Client: The target is a plasmid stabilization protein from Alteromonas.

Target sequence: MSNLTSYLLSKDAENDIREVVRYTLKNWGEKQVKLYRSALRNQFDKIGTNEVVCKYYSKTLPSVKFTIVKEHFIFYISPPNEKPIIIAVLHKSRDMVRHLSSRSKGTLY

Starting antibody Fv, each chain numbered sequentially: VH: EVQLVESGGGLVQPGGSLRLSCAASGFLLELYAIHWVRQSPGKGLEWVARIGTVMDVIRYADSVKGRFTISADTSKNTAYLQMNSLRAEDTAIYYCSREGGSYSDGLAYWGQGTLVTVSS VL: DIQMTQSPILLSASVGDRVTITCRASQDISNILAWYQQRTNGSPRLLIYSASTLQSGVPSRFSGSRSGTDFTLTISSLQPEDIADYYCQQNFTLLSTFGAGTKVEIK

In silico complex, binder last:
Amino acid sequence: MSNLTSYLLSKDAENDIREVVRYTLKNWGEKQVKLYRSALRNQFDKIGTNEVVCKYYSKTLPSVKFTIVKEHFIFYISPPNEKPIIIAVLHKSRDMVRHLSSRSKGTLY
Amino acid sequence: EVQLVESGGGLVQPGGSLRLSCAASGFLLELYAIHWVRQSPGKGLEWVARIGTVMDVIRYADSVKGRFTISADTSKNTAYLQMNSLRAEDTAIYYCSREGGSYSDGLAYWGQGTLVTVSS
Amino acid sequence: DIQMTQSPILLSASVGDRVTITCRASQDISNILAWYQQRTNGSPRLLIYSASTLQSGVPSRFSGSRSGTDFTLTISSLQPEDIADYYCQQNFTLLSTFGAGTKVEIK
């Protein structure tokens, strides 16, 4: 029932979004939380319908694509014949992007 | 202090329905995942369902899929388990629990449980 | 679908003994495994998370370890208050699962 979206969300990505919401709530309040969640949801829907202009991140992670919403990178993969999978939502940081290789694609299982 | 209090258990006939509540205090429900875990008399723990409220990511055990519905009302800071088409094997103490901070942190907080008895 | 095979089912030991409970996962679950204690008529209590991290307030005689898909809970010196059922749980996959449990009793 809850999996009728055009995309899938990994547990790591869900955890990232929880941290974004916690930070946003603390610093800007509930109204900004609603706006940011809506922006993320809208961009995830565009990933699911293949409506984003994506970029490939790294030769060492050749299947990983990304797009940007506000101050965050959204990282995802597009397995053949499956819904795209959001694997990370990370604040802009070149050092932080290196942590992607530590994440397991199996957390969607 | 973090607290979870289950309610709504009771005696129900097979095929009946029951709604369990998990009232949360000391934290914002929208920031954490809530689980329902059940335990049949004299048996072990069985995971039932999970809701991650930040993006409404919901999962069910196969034994309850299609019959049970987990939900949350963040305005009341309360999670729910709607149980339909109840069977004798659903007889158990039902616990709600909260993850510590992420899915890797275990189920750090537990309520006292509420007993559901499905009997003719 | 991940099976958590927990052993032994029943463990009888003396106060002061070192006791070991194991769980084997049917596939890789990283370190996303937790251990719980449940005393008679009580709710489950988290002891160990992330395979080896001790939960706040849990006595240091409890420890956890991982070797591949084999996970171990150790009680270095069994105390009378450690009489309980013990469960492992994986939360790596979308369908979380518990082991069948280990009953620990004092001889």

Consultant: The structures and binding outcomes discussed here all come from computation, not measurement.

Client: What does HC E30K + HC I58N do?

Consultant: This mutant is a far poorer predicted binder. HC Glu30, in CDR-H1, grazes target Arg37, while HC Ile58, in CDR-H2, has no lasting contact. Lysine near that arginine might be repelled, but the mutant cannot be placed reliably, so this is conjecture.

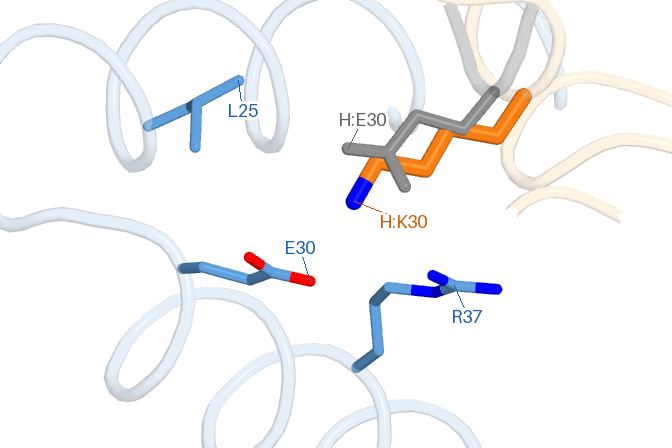
HC E30K overlaid on the parent's pose near target Leu25, Glu30 and Arg37, with the old side chain gray, the new one orange and the target blue. Throughout, dashed lines are the polar contacts of just the one model drawn; the text follows the consensus of the predictions, so the two can differ.

Client: And HC D56T + HC Y103F?

Consultant: It is predicted to bind much worse, and its pose is uncertain. HC Asp56, in CDR-H2, holds no regular contact. HC Tyr103, in CDR-H3, lies against target Lys11 and Asp12 and hydrogen-bonds to the latter. Phenylalanine lacks the hydroxyl, which may matter, though either substitution could be responsible.

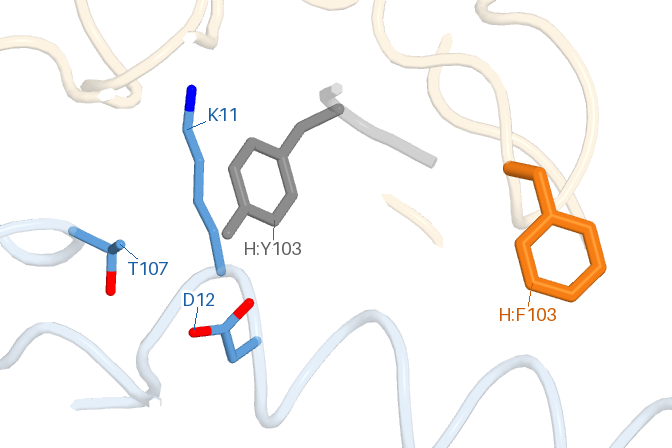
HC Y103F overlaid on the parent's pose, with target Lys11, Asp12 and Thr107.

Client: What about HC L28T + LC Q27E?

Consultant: The modelled interaction gets far weaker, with no dependable pose. HC Leu28, in CDR-H1, only brushes target Leu25, and LC Gln27, in CDR-L1, makes no consistent contact. Such sparse contacts do not explain the loss.

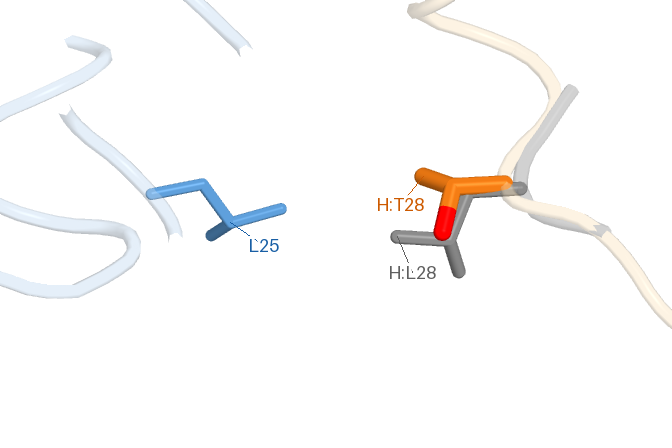
HC L28T beside target Leu25.

Client: How does HC Y103D + LC F92W fare?

Consultant: The pair is predicted to impair binding severely. Aspartate replaces the ring next to target Asp12, possibly setting like charges together. Tryptophan enlarges a CDR-L3 residue that rests on target Ser104, Gly106 and Thr107, and may not fit. With no trustworthy pose, both ideas are tentative.

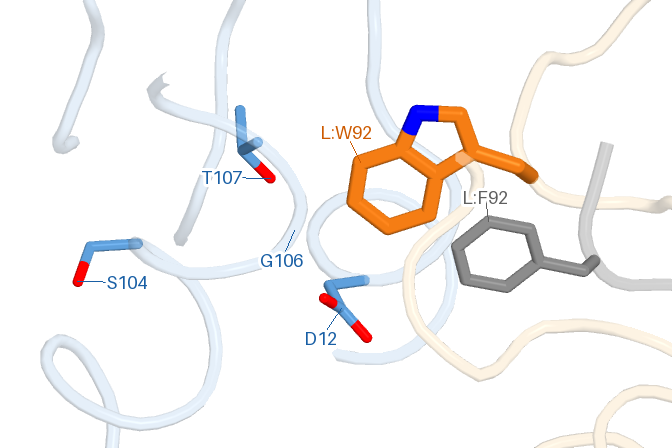
LC F92W with target Asp12, Ser104, Gly106 and Thr107.

Client: And HC D56E + LC F92S?

Consultant: This is also a much poorer predicted binder, whose placement is unresolved. The HC substitution keeps its charge, while serine strips away the LC ring that covers the target's C-terminal loop. Both mutants at LC 92 are consistent with a preference for phenylalanine, but neither isolates it.

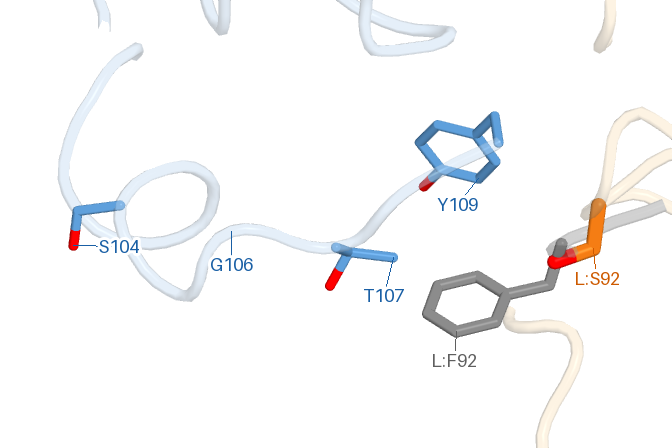
LC F92S with target Ser104, Gly106, Thr107 and Tyr109.

Client: What happens with HC I58L + HC S104T?

Consultant: It is predicted to bind better and becomes the parent. HC Leu58 just reaches target Ser2 and Asn3, while HC 104, in CDR-H3, has no persistent contact before or after. Elsewhere, HC Leu31 gains packing on target Arg18, though HC Arg50 nears the like-charged target Lys11. The benefit may be indirect, through loop shape.

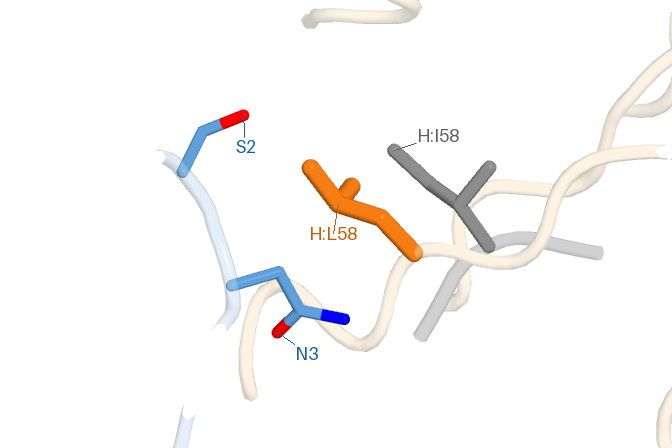
HC I58L with target Ser2 and Asn3.

Client: What about HC M55F + HC L58I?

Consultant: The modelled interaction gets weaker. HC Met55, in CDR-H2, nestles among target Leu9, Ile17, Arg37, Arg41 and Phe44. Phenylalanine keeps these neighbours and adds Leu40, but a backbone hydrogen bond to Arg41 disappears. Flexible methionine may suit this greasy patch better than a rigid ring. However, reverting HC 58 also removes its light touch on the target's N-terminus.

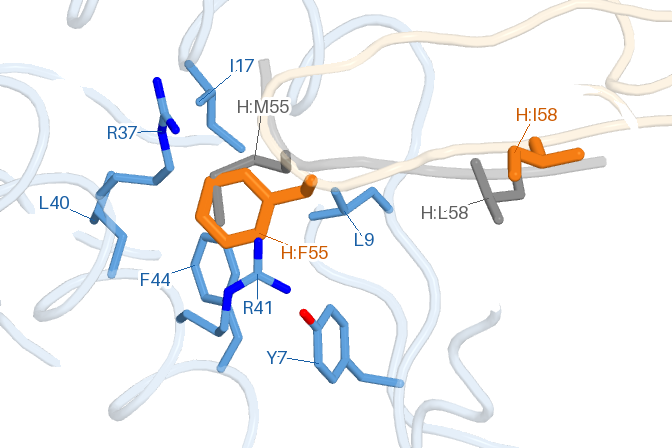
HC M55F + HC L58I with target Tyr7, Leu9, Ile17, Arg37, Leu40, Arg41 and Phe44.

Client: And HC A33V + HC D105Y?

Consultant: These substitutions are predicted to improve binding, and both carry forward. Neither old residue has a stable contact. HC Val33, in CDR-H1, now skims target Glu14 and Arg18. HC Tyr105, in CDR-H3, packs against target Lys11 and hydrogen-bonds to Asp12, while HC Tyr103 leaves Lys11 and bonds to target Asn15 and Asp16. A few contacts lapse, but the two tyrosines plausibly cover this polar helix better than one.

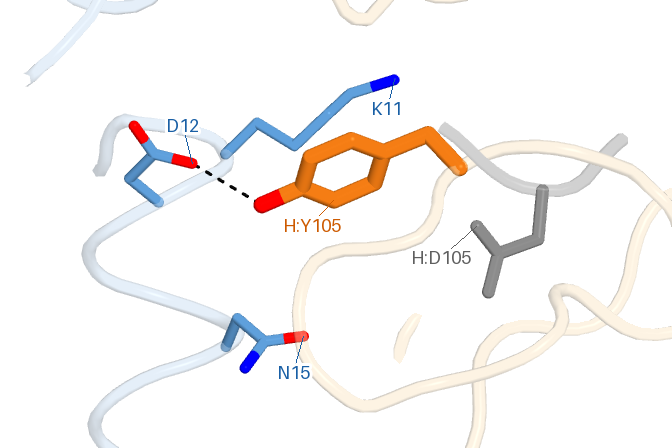
HC D105Y with target Lys11, Asp12 and Asn15.

Client: How about HC V57H + HC G101Q?

Consultant: Predicted binding is about the same, so the parent stays. In CDR-H2, HC Val57 grazes target Leu9 and Glu14, whereas histidine hydrogen-bonds to both, using the backbone of Leu9. In CDR-H3, HC Gln101 adds a backbone bond to target Arg18. Yet HC Tyr103 swaps target Asn15 and Asp16 for Lys11 and Asp12, so gains and losses may cancel.

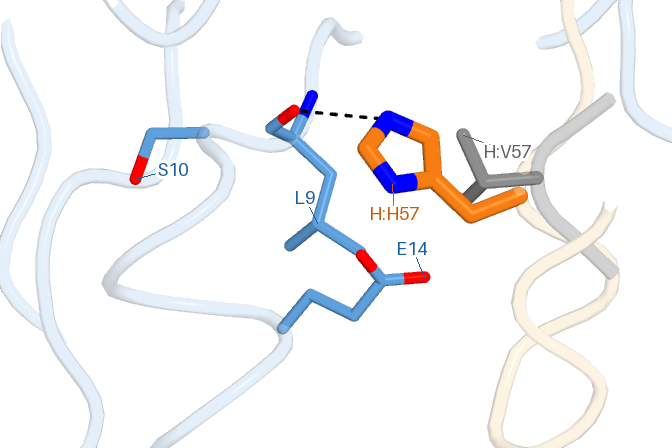
HC V57H with target Leu9, Ser10 and Glu14.

Client: What does HC E30Q + LC L94Y give?

Consultant: It gives a better predicted binder, which takes over as parent. In CDR-L3, LC Leu94 packs only against target Lys11. Tyrosine extends that to Ser10, Leu108 and Tyr109 and hydrogen-bonds to the Leu9 backbone, spanning two target segments. HC Gln30 sheds a negative charge and lightly touches target Leu25 and Glu30. HC Ser102 also picks up target Asn15 and Glu19. The tyrosine looks the likelier contributor, though it is not isolated.

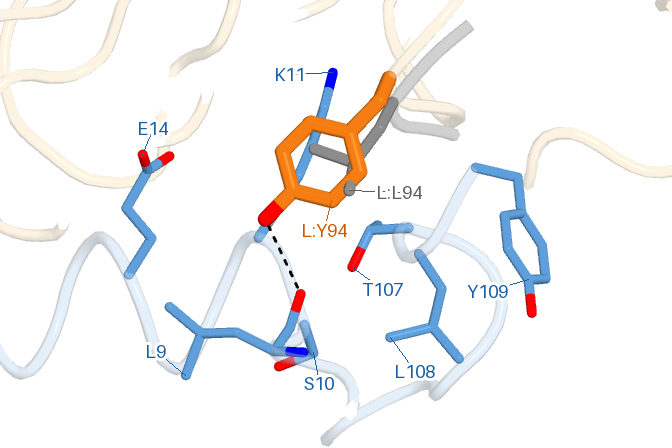
LC L94Y with target Leu9, Ser10, Lys11, Glu14, Thr107, Leu108 and Tyr109.

Client: And HC G52N + HC T53N?

Consultant: This CDR-H2 mutant is predicted to bind worse. HC Asn52 hydrogen-bonds to target Glu14, which glycine only skims. But HC 53 loses its faint contact with target Arg37, and HC Leu31 comes off target Arg22. A side chain at HC 52 may disturb the loop by more than the new bond repays.

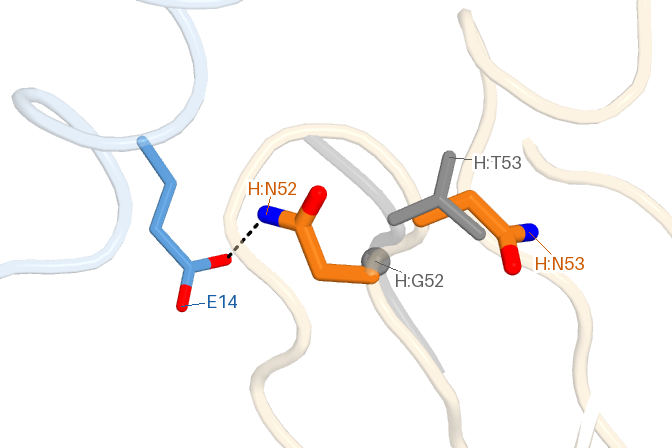
HC G52N + HC T53N with target Glu14.

Client: What about HC Y103K + LC Y94H?

Consultant: Together they are predicted to impair binding. HC Lys103 gives up the tyrosine's bonds to target Asn15 and Asp16 and sits near the positive target Arg103. LC His94 gains a bond to target Glu14 but loses Leu108 and the Leu9 backbone. Charge repulsion and the smaller ring could each contribute.

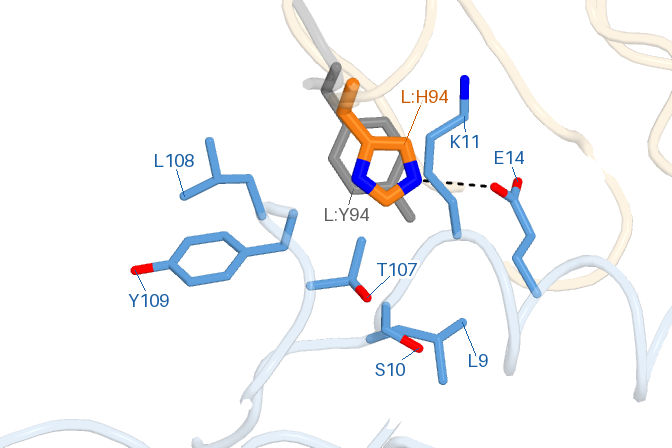
LC Y94H with target Leu9, Ser10, Lys11, Glu14, Thr107, Leu108 and Tyr109.

Client: How does HC V54Y + HC Y105N do?

Consultant: The modelled interaction gets much weaker. HC Val54, in CDR-H2, fits against target Ile17, Arg18 and Val21. Tyrosine retains these and bonds to Glu14, but the pose shifts and HC Met55 loses target Leu9. HC Asn105 scarcely reaches target Lys11 and lacks the tyrosine's bonds to Asp12 and Asn15. Too much bulk at one site and too little at the other is a reasonable reading.

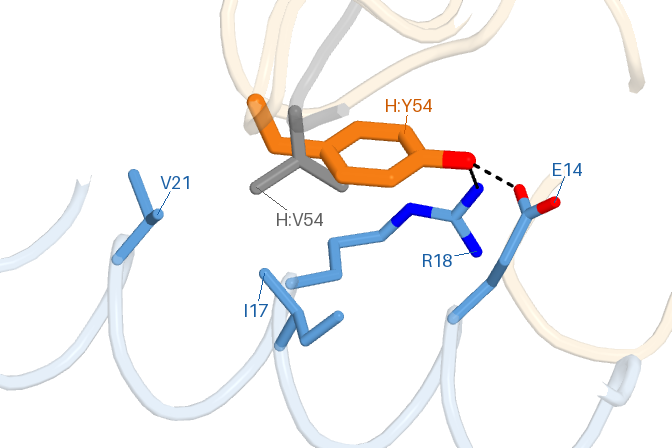
HC V54Y with target Glu14, Ile17, Arg18 and Val21.

Client: And HC Y32F + LC T93S?

Consultant: Predicted binding hardly changes, and neither is kept. HC 32, in CDR-H1, only brushes target Arg18 with either ring, and loses a faint touch on Arg22. LC 93, in CDR-L3, keeps its backbone hydrogen bond to target Lys11, which probably explains why serine serves as well as threonine.

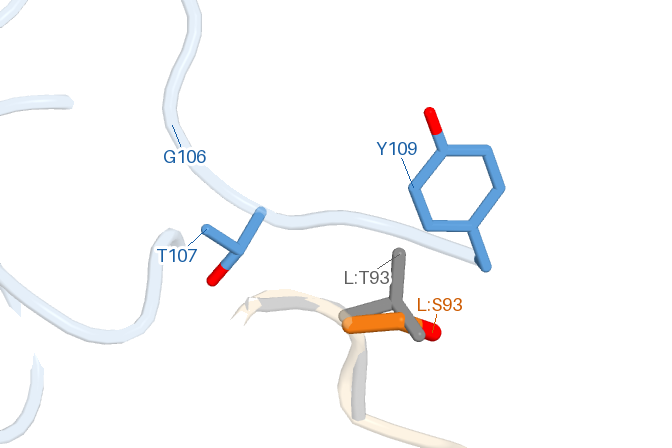
LC T93S with target Gly106, Thr107 and Tyr109.

Client: What happens with HC G52Y + HC Y103D?

Consultant: The result is a far poorer predicted binder. HC Tyr52 presses against target Glu14, Ile17 and Arg18, while HC Val54 loses the latter two, suggesting that the ring displaces it. HC Asp103 still bonds to target Asn15 but no longer to Asp16, whose negative charge it shares.

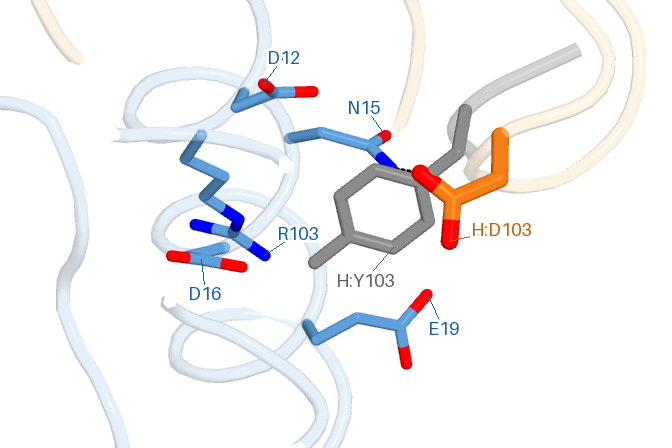
HC Y103D with target Asp12, Asn15, Asp16, Glu19 and Arg103.

Client: What about HC Q30Y + LC T93S?

Consultant: The modelled interaction is essentially unchanged, so the parent remains. HC Tyr30 trades light contacts with target Leu25 and Glu30 for packing on Val21, while HC Val54 loses target Arg18. LC Ser93 again preserves the backbone bond. The added ring seems to bring no net benefit.

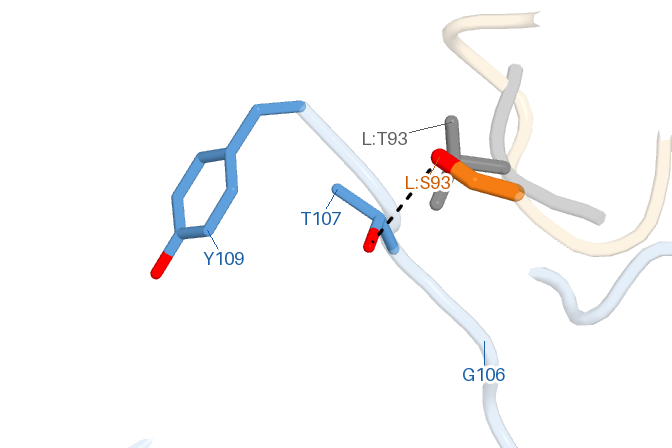
LC T93S near target Gly106, Thr107 and Tyr109.

Client: And HC Q30T + HC Y103K?

Consultant: It is predicted to bind worse. HC Thr30 falls out of contact. HC Lys103 touches target Asn15 but forfeits the tyrosine's hydrogen bonds and again approaches target Arg103. Neighbouring HC Ser102 and Tyr105 lose packing too. Two different pairings now cast suspicion on this lysine.

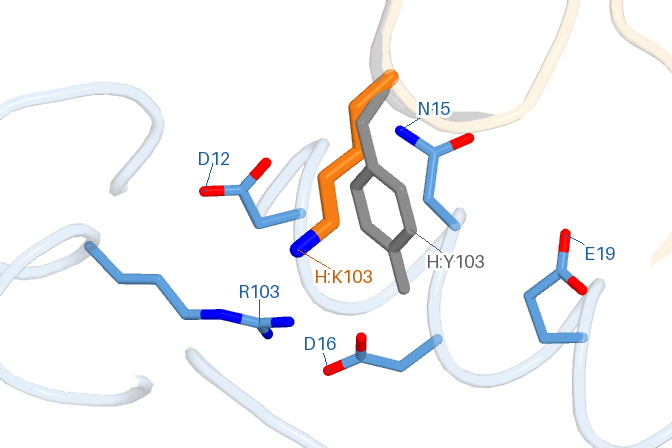
HC Y103K with target Asp12, Asn15, Asp16, Glu19 and Arg103.

Client: Which design comes out best overall?

Consultant: The current parent, which carries HC E30Q + HC A33V + HC I58L + HC S104T + HC D105Y + LC L94Y. It is a far better predicted binder than the start, with a confidently modelled interface.

Its sequence is: VH: EVQLVESGGGLVQPGGSLRLSCAASGFLLQLYVIHWVRQSPGKGLEWVARIGTVMDVLRYADSVKGRFTISADTSKNTAYLQMNSLRAEDTAIYYCSREGGSYTYGLAYWGQGTLVTVSS VL: DIQMTQSPILLSASVGDRVTITCRASQDISNILAWYQQRTNGSPRLLIYSASTLQSGVPSRFSGSRSGTDFTLTISSLQPEDIADYYCQQNFTYLSTFGAGTKVEIK

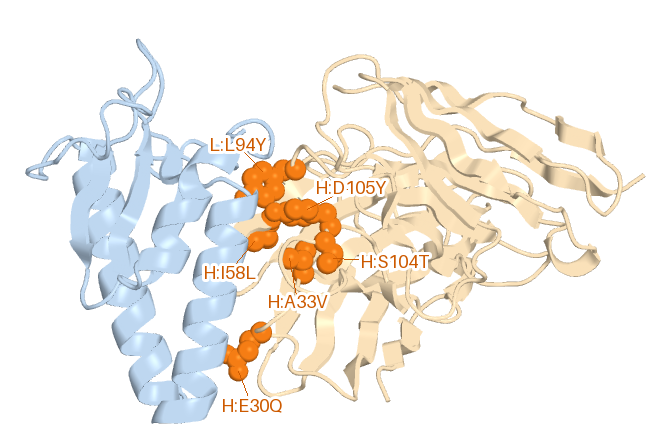
The whole final complex, with the target pale blue, the binder pale orange and side chains that differ from the start as orange spheres.

Client: So what does this target want from a binder?

Consultant: The predictions favor tyrosines that both pack and hydrogen-bond: HC Tyr103 at target Asn15 and Asp16, HC Tyr105 at target Lys11, Asp12 and Asn15, and LC Tyr94 between target Leu9 and the C-terminal loop, which LC Phe92 also covers.

They favor modest hydrophobic side chains at HC Leu31, Val54 and Met55, against the surface formed by target Leu9, Ile17, Val21 and Phe44. Salt bridges join HC Arg50 to target Glu14 and HC Asp56 to target Arg41. HC Ser102 bonds to target Glu19, and LC Asn91 and Thr93 hold target Lys11, with serine tolerated at LC 93.

The predictions argue against charge at HC 103, where both acidic and basic target residues lie close, and against replacing HC Gly52, enlarging HC 54 or 55, or shrinking the interface rings. Every substitution comes paired with another, so these preferences are inferences, and an extra contact seems useful only when the existing ones survive it.